User: Which surface of the target, an avidin family protein from Algimonas, does this minibinder cover?

Target: MRKLVLMATILAGCQTVSANTASAHDLDGLWVNETGSAVELSVKDDGSLTGHYRTELGKPDADSQFALTGWAQGDVVAFSVSFTDYGSITSWSGQLAQDDQGDFIRTLWQHTRDIAEEDEVEDLWRSITAGAATFRRADASVIPHTPEPSLEPQR

Starting binder: DEDELFAVIWTVIPDKEAKSVQLKLTNSKGHSATYHAVDKTYDEDGLPVYNFLNVQMTLRQLRNIKEIIVYVDGKEHKIK

In silico complex, binder last:
């Protein structure tokens, strides 16, 4: 024999739930991945995202910083960089989260490069590469310069 | 048909945990692409399995891959 226990919960009264959630972990600021590449992110009130990408393998001059644009919605983010002089684009899709070491953005990325028209029949298979990157908060004074080919534009 | 497009699925199973696993494919003309692992799972024996997004290739393009190199934490392992 089963006994059915019916419980009625009455939400009575005025409970104000404060949504003071900087619970959206702040995506603004400088973030560095495990290979030393960095993104500086700025999220606007409408959820649009702008900033800059720095390759660890770039020279510190004009080749080291690229504009990025994208979107953020709560803890999820997507952004892209056009490497115009190299004919390539990288896009990241990610999730802000926390672990014992603090905040991180877990991302998957895809890098698309231009294949010369005369080579497209033979080479289109290599136009898109992909990988993962984890970004952690950083201070601009500690960005490393470590050579790494992971997100470098390839020709 | 050799011009039919396939999703080619690559996996790498090293002997140990790694911080990075990369797969470099090179065709007979010396043209290459390097893919990075996107996910890690474990097999029945507890060995790490590193998964890649599939690569869209025709059978002709796949047959024309002449060199396959795996990098585990930057260390080169030539497969083919």
């Amino acid at each position: 024999m089963r006994k059915l226990v019916l419980m009625a919960t009455i939400l009575a009264g005025c409970q104000t739930v404060s949504a003071n959630t900087a619970s959206a972990h702040d995506l603004d600021g400088l973030w560095v991945n495990e290979t030393g590449s960095a993104v500086e992110l700025s999220v606007k009130d409408d959820g649009s995202l702008t900033g800059h990408y720095r390759t660890e393998l770039g020279k510190p001059d004009a080749d080291s910083q690229f504009a990025l644009t994208g979107w953020a919605q709560g803890d999820v983010v997507a952004f892209s960089v056009s490497f115009t002089d190299y004919g390539s684009i990288t896009s990241w899709s990610g999730q802000l989260a926390q672990d014992d070491q603090g905040d991180f953005i877990r991302t998957l990325w895809q890098h698309t490069r231009d294949i010369a028209e005369e080579d497209e029949v033979e080479d289109l298979w290599r136009s898109i590469t992909a990988g993962a990157a984890t970004f952690r908060r950083a201070d601009a004074s500690v960005i490393p310069h470590t050579p790494e080919p992971s997100l470098e534009p390839q020709r | 048909d050799e011009d039919e497009l396939f999703a080619v699925i690559w996996t790498v199973i090293p002997d140990k945990e790694a911080k990075s696993v990369q797969l470099k494919l090179t065709n007979s003309k010396g043209h290459s692409a390097t893919y990075h692992a996107v996910d890690k799972t474990y097999d029945e024996d507890g060995l790490p399995v590193y998964n890649f997004l599939n690569v869209q290739m025709t059978l002709r393009q796949l047959r024309n891959i002449k060199e396959i190199i795996v990098y585990v934490d930057g260390k080169e392992h030539k497969i083919k």

Expert: It covers a helical stretch, Val121 to Ser127, and the following strand, Ile128 to Ala132. Binder Leu25, Ala33, Met57, Gln61 and Ile65 gather around target Trp125, while the binder's third strand pairs with the target's backbone at Ala130. All structures and outcomes here are computed predictions, not laboratory measurements.

User: What happens with binder mutations His31 to Arg, His36 to Ile and Ala37 to Ser?

Expert: This variant is predicted to be severely damaging. His31 normally hydrogen-bonds to target Asp123 and rests against Arg126, while His36 meets target Trp109. Arginine beside arginine might be repelled, but the variant cannot be placed reliably, so the cause is uncertain.

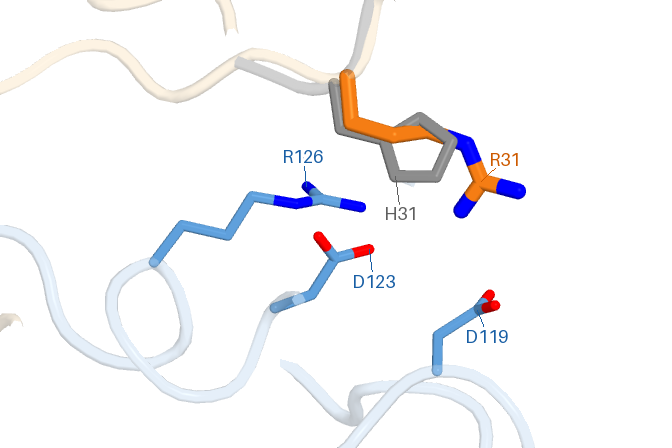
His31 to Arg near target Asp123 and Arg126, overlaid on the earlier pose, with the old side chain gray, the new orange and target residues blue. Dashes in these pictures mark polar contacts in a single prediction; the text counts only contacts that most of the models share.

User: And Leu25 to Tyr, Lys29 to His and Ile65 to Leu?

Expert: Together they are predicted to be damaging. Leu25 and Ile65 both flank target Trp125, so reshaping them may spoil its fit, though no dependable pose emerges to show this.

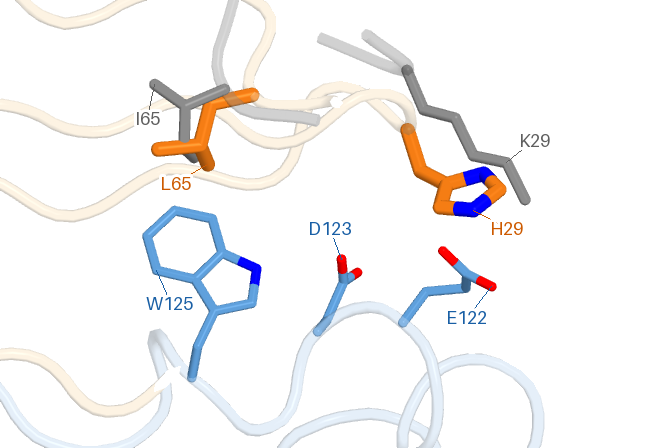
Lys29 to His and Ile65 to Leu on the earlier pose, near target Glu122 and Trp125.

User: What about Gln61 to Asn?

Expert: It is predicted to be advantageous and becomes the baseline, the design that further mutations build on. The shorter amide still touches target Trp125 but loses a hydrogen bond to the Val121 backbone. The binder shifts and its Lys29 gains a salt bridge with target Glu122, which may outweigh that loss.

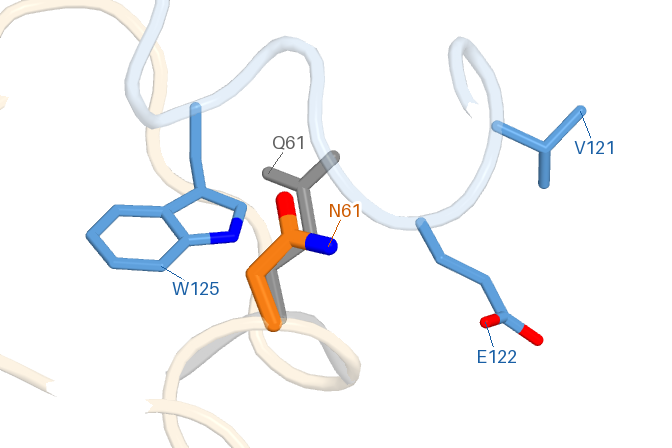
Gln61 to Asn, with target Val121, Glu122 and Trp125.

User: How about Leu25 to Ala, Tyr35 to Ala and His36 to Arg?

Expert: The prediction is heavily damaging, with no trustworthy pose. The alanines remove side chains that lie against target Trp125 and Thr129, and arginine replaces the ring against target Trp109. Lost packing is a plausible cause.

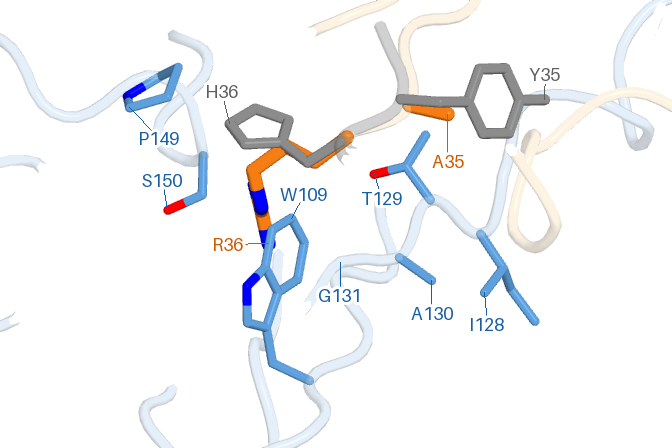
His36 to Arg and Tyr35 to Ala on the earlier pose, near target Trp109 and Thr129.

User: Lys19 to Asp with Tyr35 to Asn?

Expert: This pair is predicted to be advantageous, and both join the baseline. Tyr35 hydrogen-bonds to the backbone of target Trp125, whereas Asn35 bonds to that of Ala130, still touching Thr129. In the shifted pose, binder Gln56 trades packing on target Ile128 for a backbone bond with Trp125. Asp19 only grazes target Glu34, but neither mutation is tested alone.

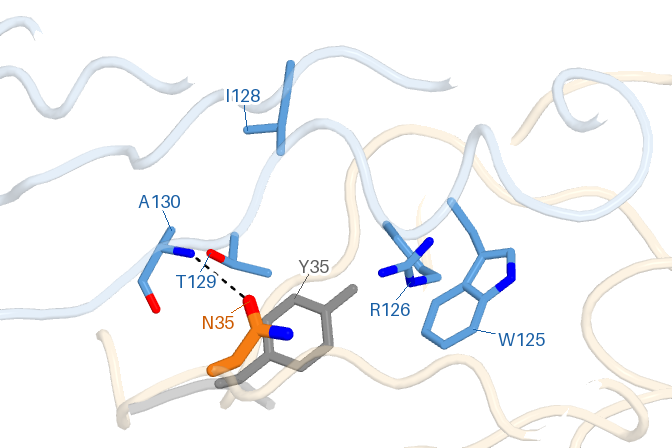
Tyr35 to Asn, with target Trp125, Thr129 and Ala130.

User: What do Ile13 to Val, Val38 to Ile and Gln56 to Leu do?

Expert: They are predicted to be tolerated, with no real change, so the baseline stays. Position 13 makes no lasting contact, and Ile38 covers target Ala130 and Gly131 as valine does. Leu56 keeps target Leu124 and exchanges hydrogen bonds to Trp125 and Ser127 for contact with Ile128, perhaps an even trade.

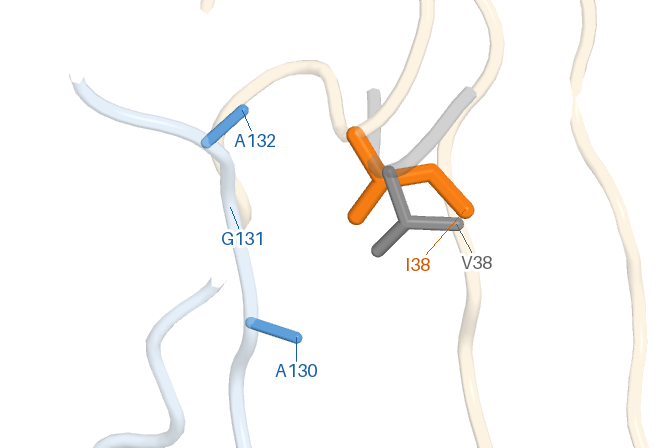
Val38 to Ile, with target Ala130, Gly131 and Ala132.

User: And Ala33 to Val with Thr34 to Ser?

Expert: That is predicted to be very damaging. Val33 reaches target Thr129 as well as Trp125 and Arg126, while position 34 loses its light touch on Thr129. The binder moves, and its Asn35 and His36 lose their hydrogen bonds to target Ala130. The branched valine may pry the strands apart.

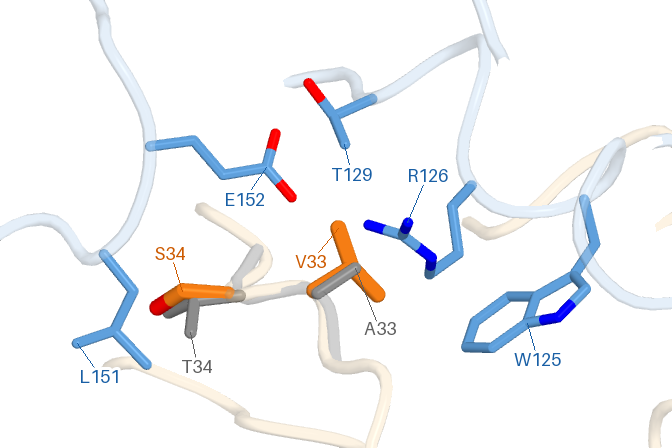
Ala33 to Val and Thr34 to Ser, with target Trp125, Arg126 and Thr129.

User: What of Ser32 to Ala, Ala37 to Glu and Asn64 to Phe?

Expert: A strongly damaging effect is predicted. In the baseline, Ser32 and Ala37 bond to the target through their backbones, and Asn64 hydrogen-bonds to target Glu122. A phenylalanine side chain cannot do that, but without a credible pose the blame stays unassigned.

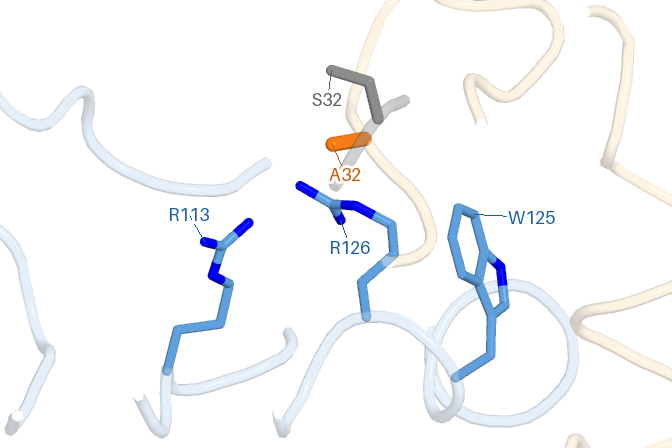
Ser32 to Ala on the earlier pose, near target Arg113 and Arg126.

User: Lys29 to Ile with Ala33 to Pro?

Expert: These are also predicted to be severely damaging, leaving the binder's placement unresolved. Lys29 only skims target Asp119 and Glu122 in this baseline, whereas Ala33 sits against target Trp125 and Arg126. Proline lacks a backbone amide hydrogen and could distort the third strand.

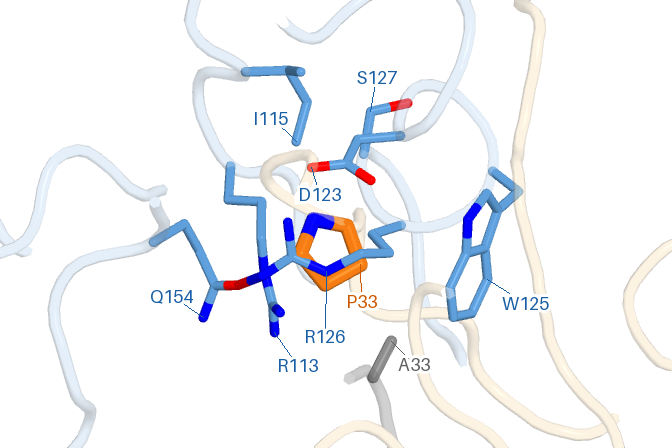
Ala33 to Pro on the earlier pose, near target Trp125 and Arg126.

User: What does Asn61 to Gln do?

Expert: The reversal is predicted to be highly damaging. Asn61 by now hydrogen-bonds to the backbones of target Val121 and Glu122, and glutamine keeps only the Val121 bond. The binder shifts, and its Gln56 loses target Leu124, Trp125 and Ser127. The extra length seems to unsettle neighbouring contacts.

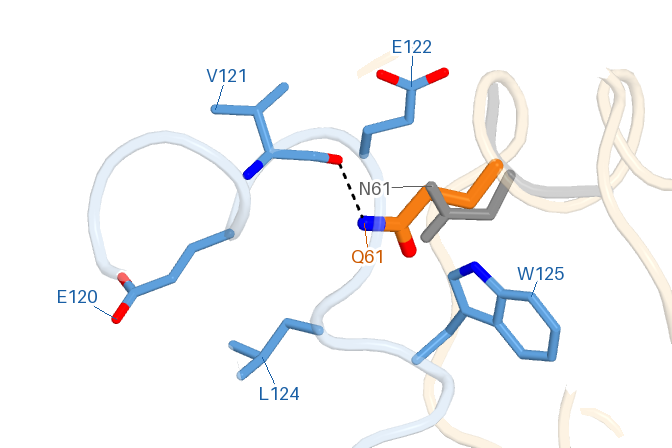
Asn61 to Gln, with target Val121, Glu122 and Trp125.

User: How do Val38 to Ile, Leu53 to Ile and Leu59 to Lys fare?

Expert: The trio is predicted to be advantageous and is carried forward. Ile38 stays on target Ala130 and Gly131, Ile53 just brushes Ala130, and position 59 has no stable contact before or after. Binder Gln56 even loses its backbone bond to target Trp125, so the contacts do not explain the gain.

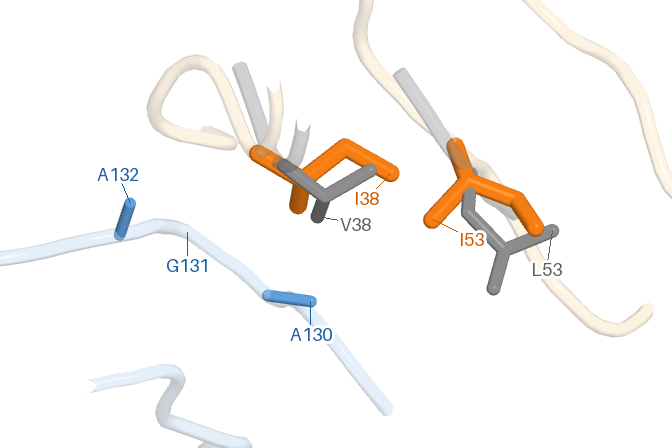
Val38 to Ile and Leu53 to Ile, with target Ala130 and Gly131.

User: And Asp19 to Ser with Asn61 to Tyr?

Expert: This variant is predicted to be damaging. Position 19 still grazes target Glu34. Tyr61 adds packing on target Val121 and Glu122 but drops the bond to the Glu122 backbone, and binder Gln56 leaves target Leu124. Bulk seems a poor substitute for the short amide.

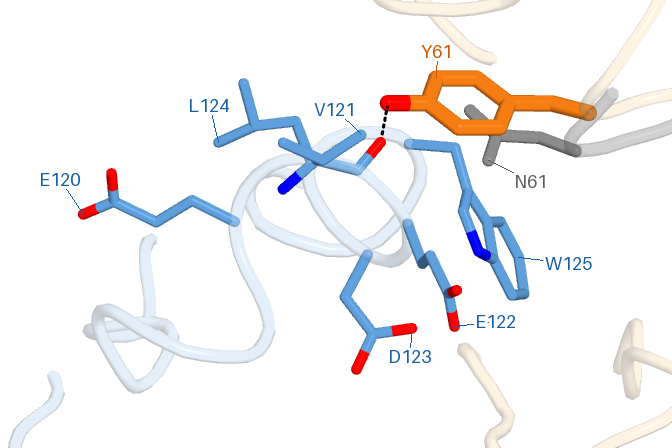
Asn61 to Tyr, with target Val121, Glu122 and Trp125.

User: What about Leu5 to Pro, Asp19 to Ile and Gln56 to Leu?

Expert: Predicted to be advantageous, these enter the baseline. Pro5 gives up a faint contact with target Leu124, and Leu56 stays on Leu124 but loses the bond to target Ser127. Ile19 now rests against target Glu34. Removing a negative charge beside that glutamate may help, though the Ser19 variant also removes it, and no mutation is isolated.

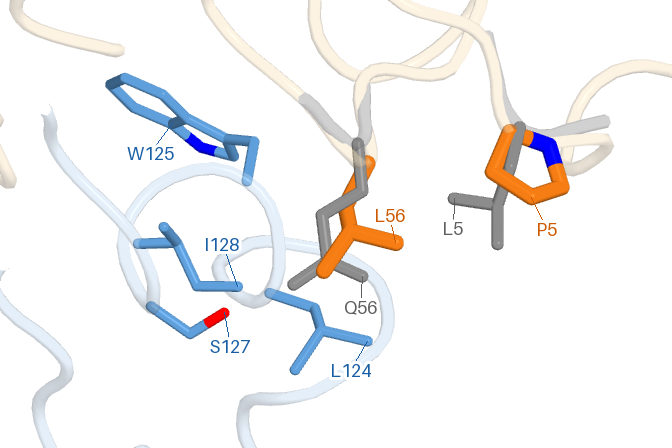
Gln56 to Leu and Leu5 to Pro, with target Leu124 and Ser127.

User: Ile53 to Tyr with Met57 to Gln?

Expert: The pair is predicted to be damaging. Position 53 remains marginal at target Ala130, but Gln57 hardly reaches target Trp125, which methionine lies against. The binder shifts, gaining some contacts but losing hydrogen bonds to target Asp123 and Arg126. A polar amide probably suits the indole ring less well here.

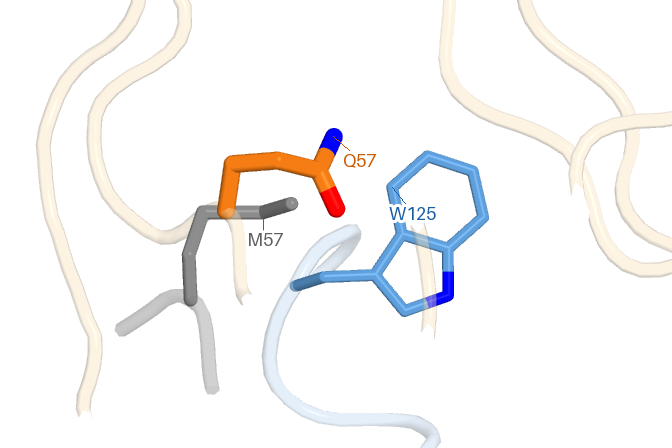
Met57 to Gln, with target Trp125.

User: And Leu56 to Val?

Expert: It is predicted to be tolerated, essentially neutral, and is not adopted. Valine still meets target Leu124, suggesting a smaller hydrophobic group suffices. Binder Arg60 and Asn64 gain contacts with the target helix, while binder Lys29 loses some packing there.

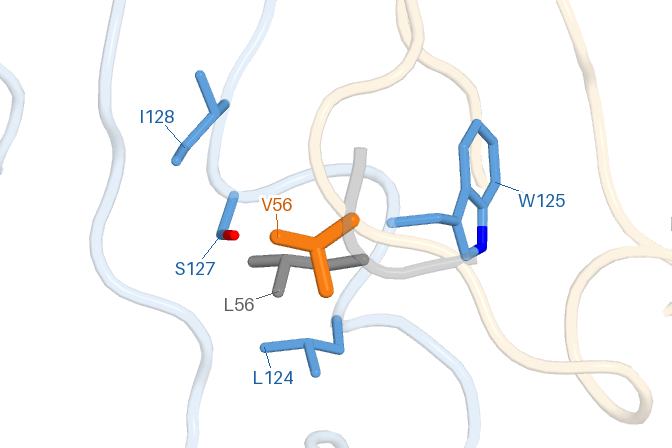
Leu56 to Val, with target Leu124 and Ile128.

User: What happens with Ser32 to Trp?

Expert: The mutation is predicted to be greatly damaging. The backbone bond to target Arg126 survives, and the new ring meets target Gln154 as the pose shifts. Its bulk may displace the binder, though the contacts hardly explain so large an effect.

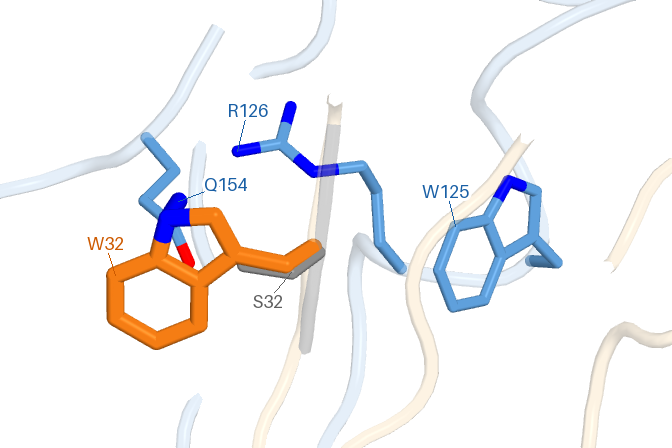
Ser32 to Trp, with target Trp125, Arg126 and Gln154.

User: Which design comes out best, and what does this target want?

Expert: The best carries Leu5 to Pro, Lys19 to Ile, Tyr35 to Asn, Val38 to Ile, Leu53 to Ile, Gln56 to Leu, Leu59 to Lys and Gln61 to Asn. It is predicted to be far better than the start, with a confidently modelled interface.

Its sequence: DEDEPFAVIWTVIPDKEAISVQLKLTNSKGHSATNHAIDKTYDEDGLPVYNFINVLMTKRNLRNIKEIIVYVDGKEHKIK

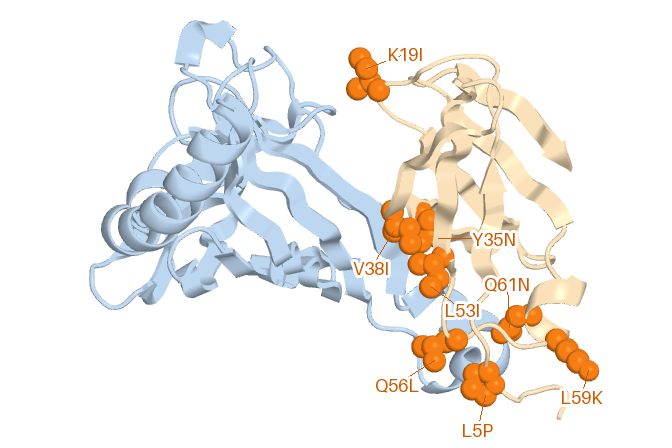
The whole complex, with the target pale blue, the binder pale orange and mutated side chains as orange spheres.

The predictions favor a hydrophobic cradle for target Trp125, made of binder Leu25, Ala33, Met57 and Ile65, with leucine or valine at 56 against target Leu124. Polar partners suit the rest of the helix: binder Asn27 and His31 for target Asp123, binder Lys29 for target Glu122, and especially the short Asn61 for the helix backbone. Along the target strand, they favor hydrogen bonds from binder Asn35, His36 and Ala37, with valine or isoleucine at 38.

They argue most directly against glutamine at binder position 61 and tryptophan at 32. Combined variants also caution against tyrosine at 61, valine or proline at 33, a polar residue at 57, and replacing Leu25, His31 or His36.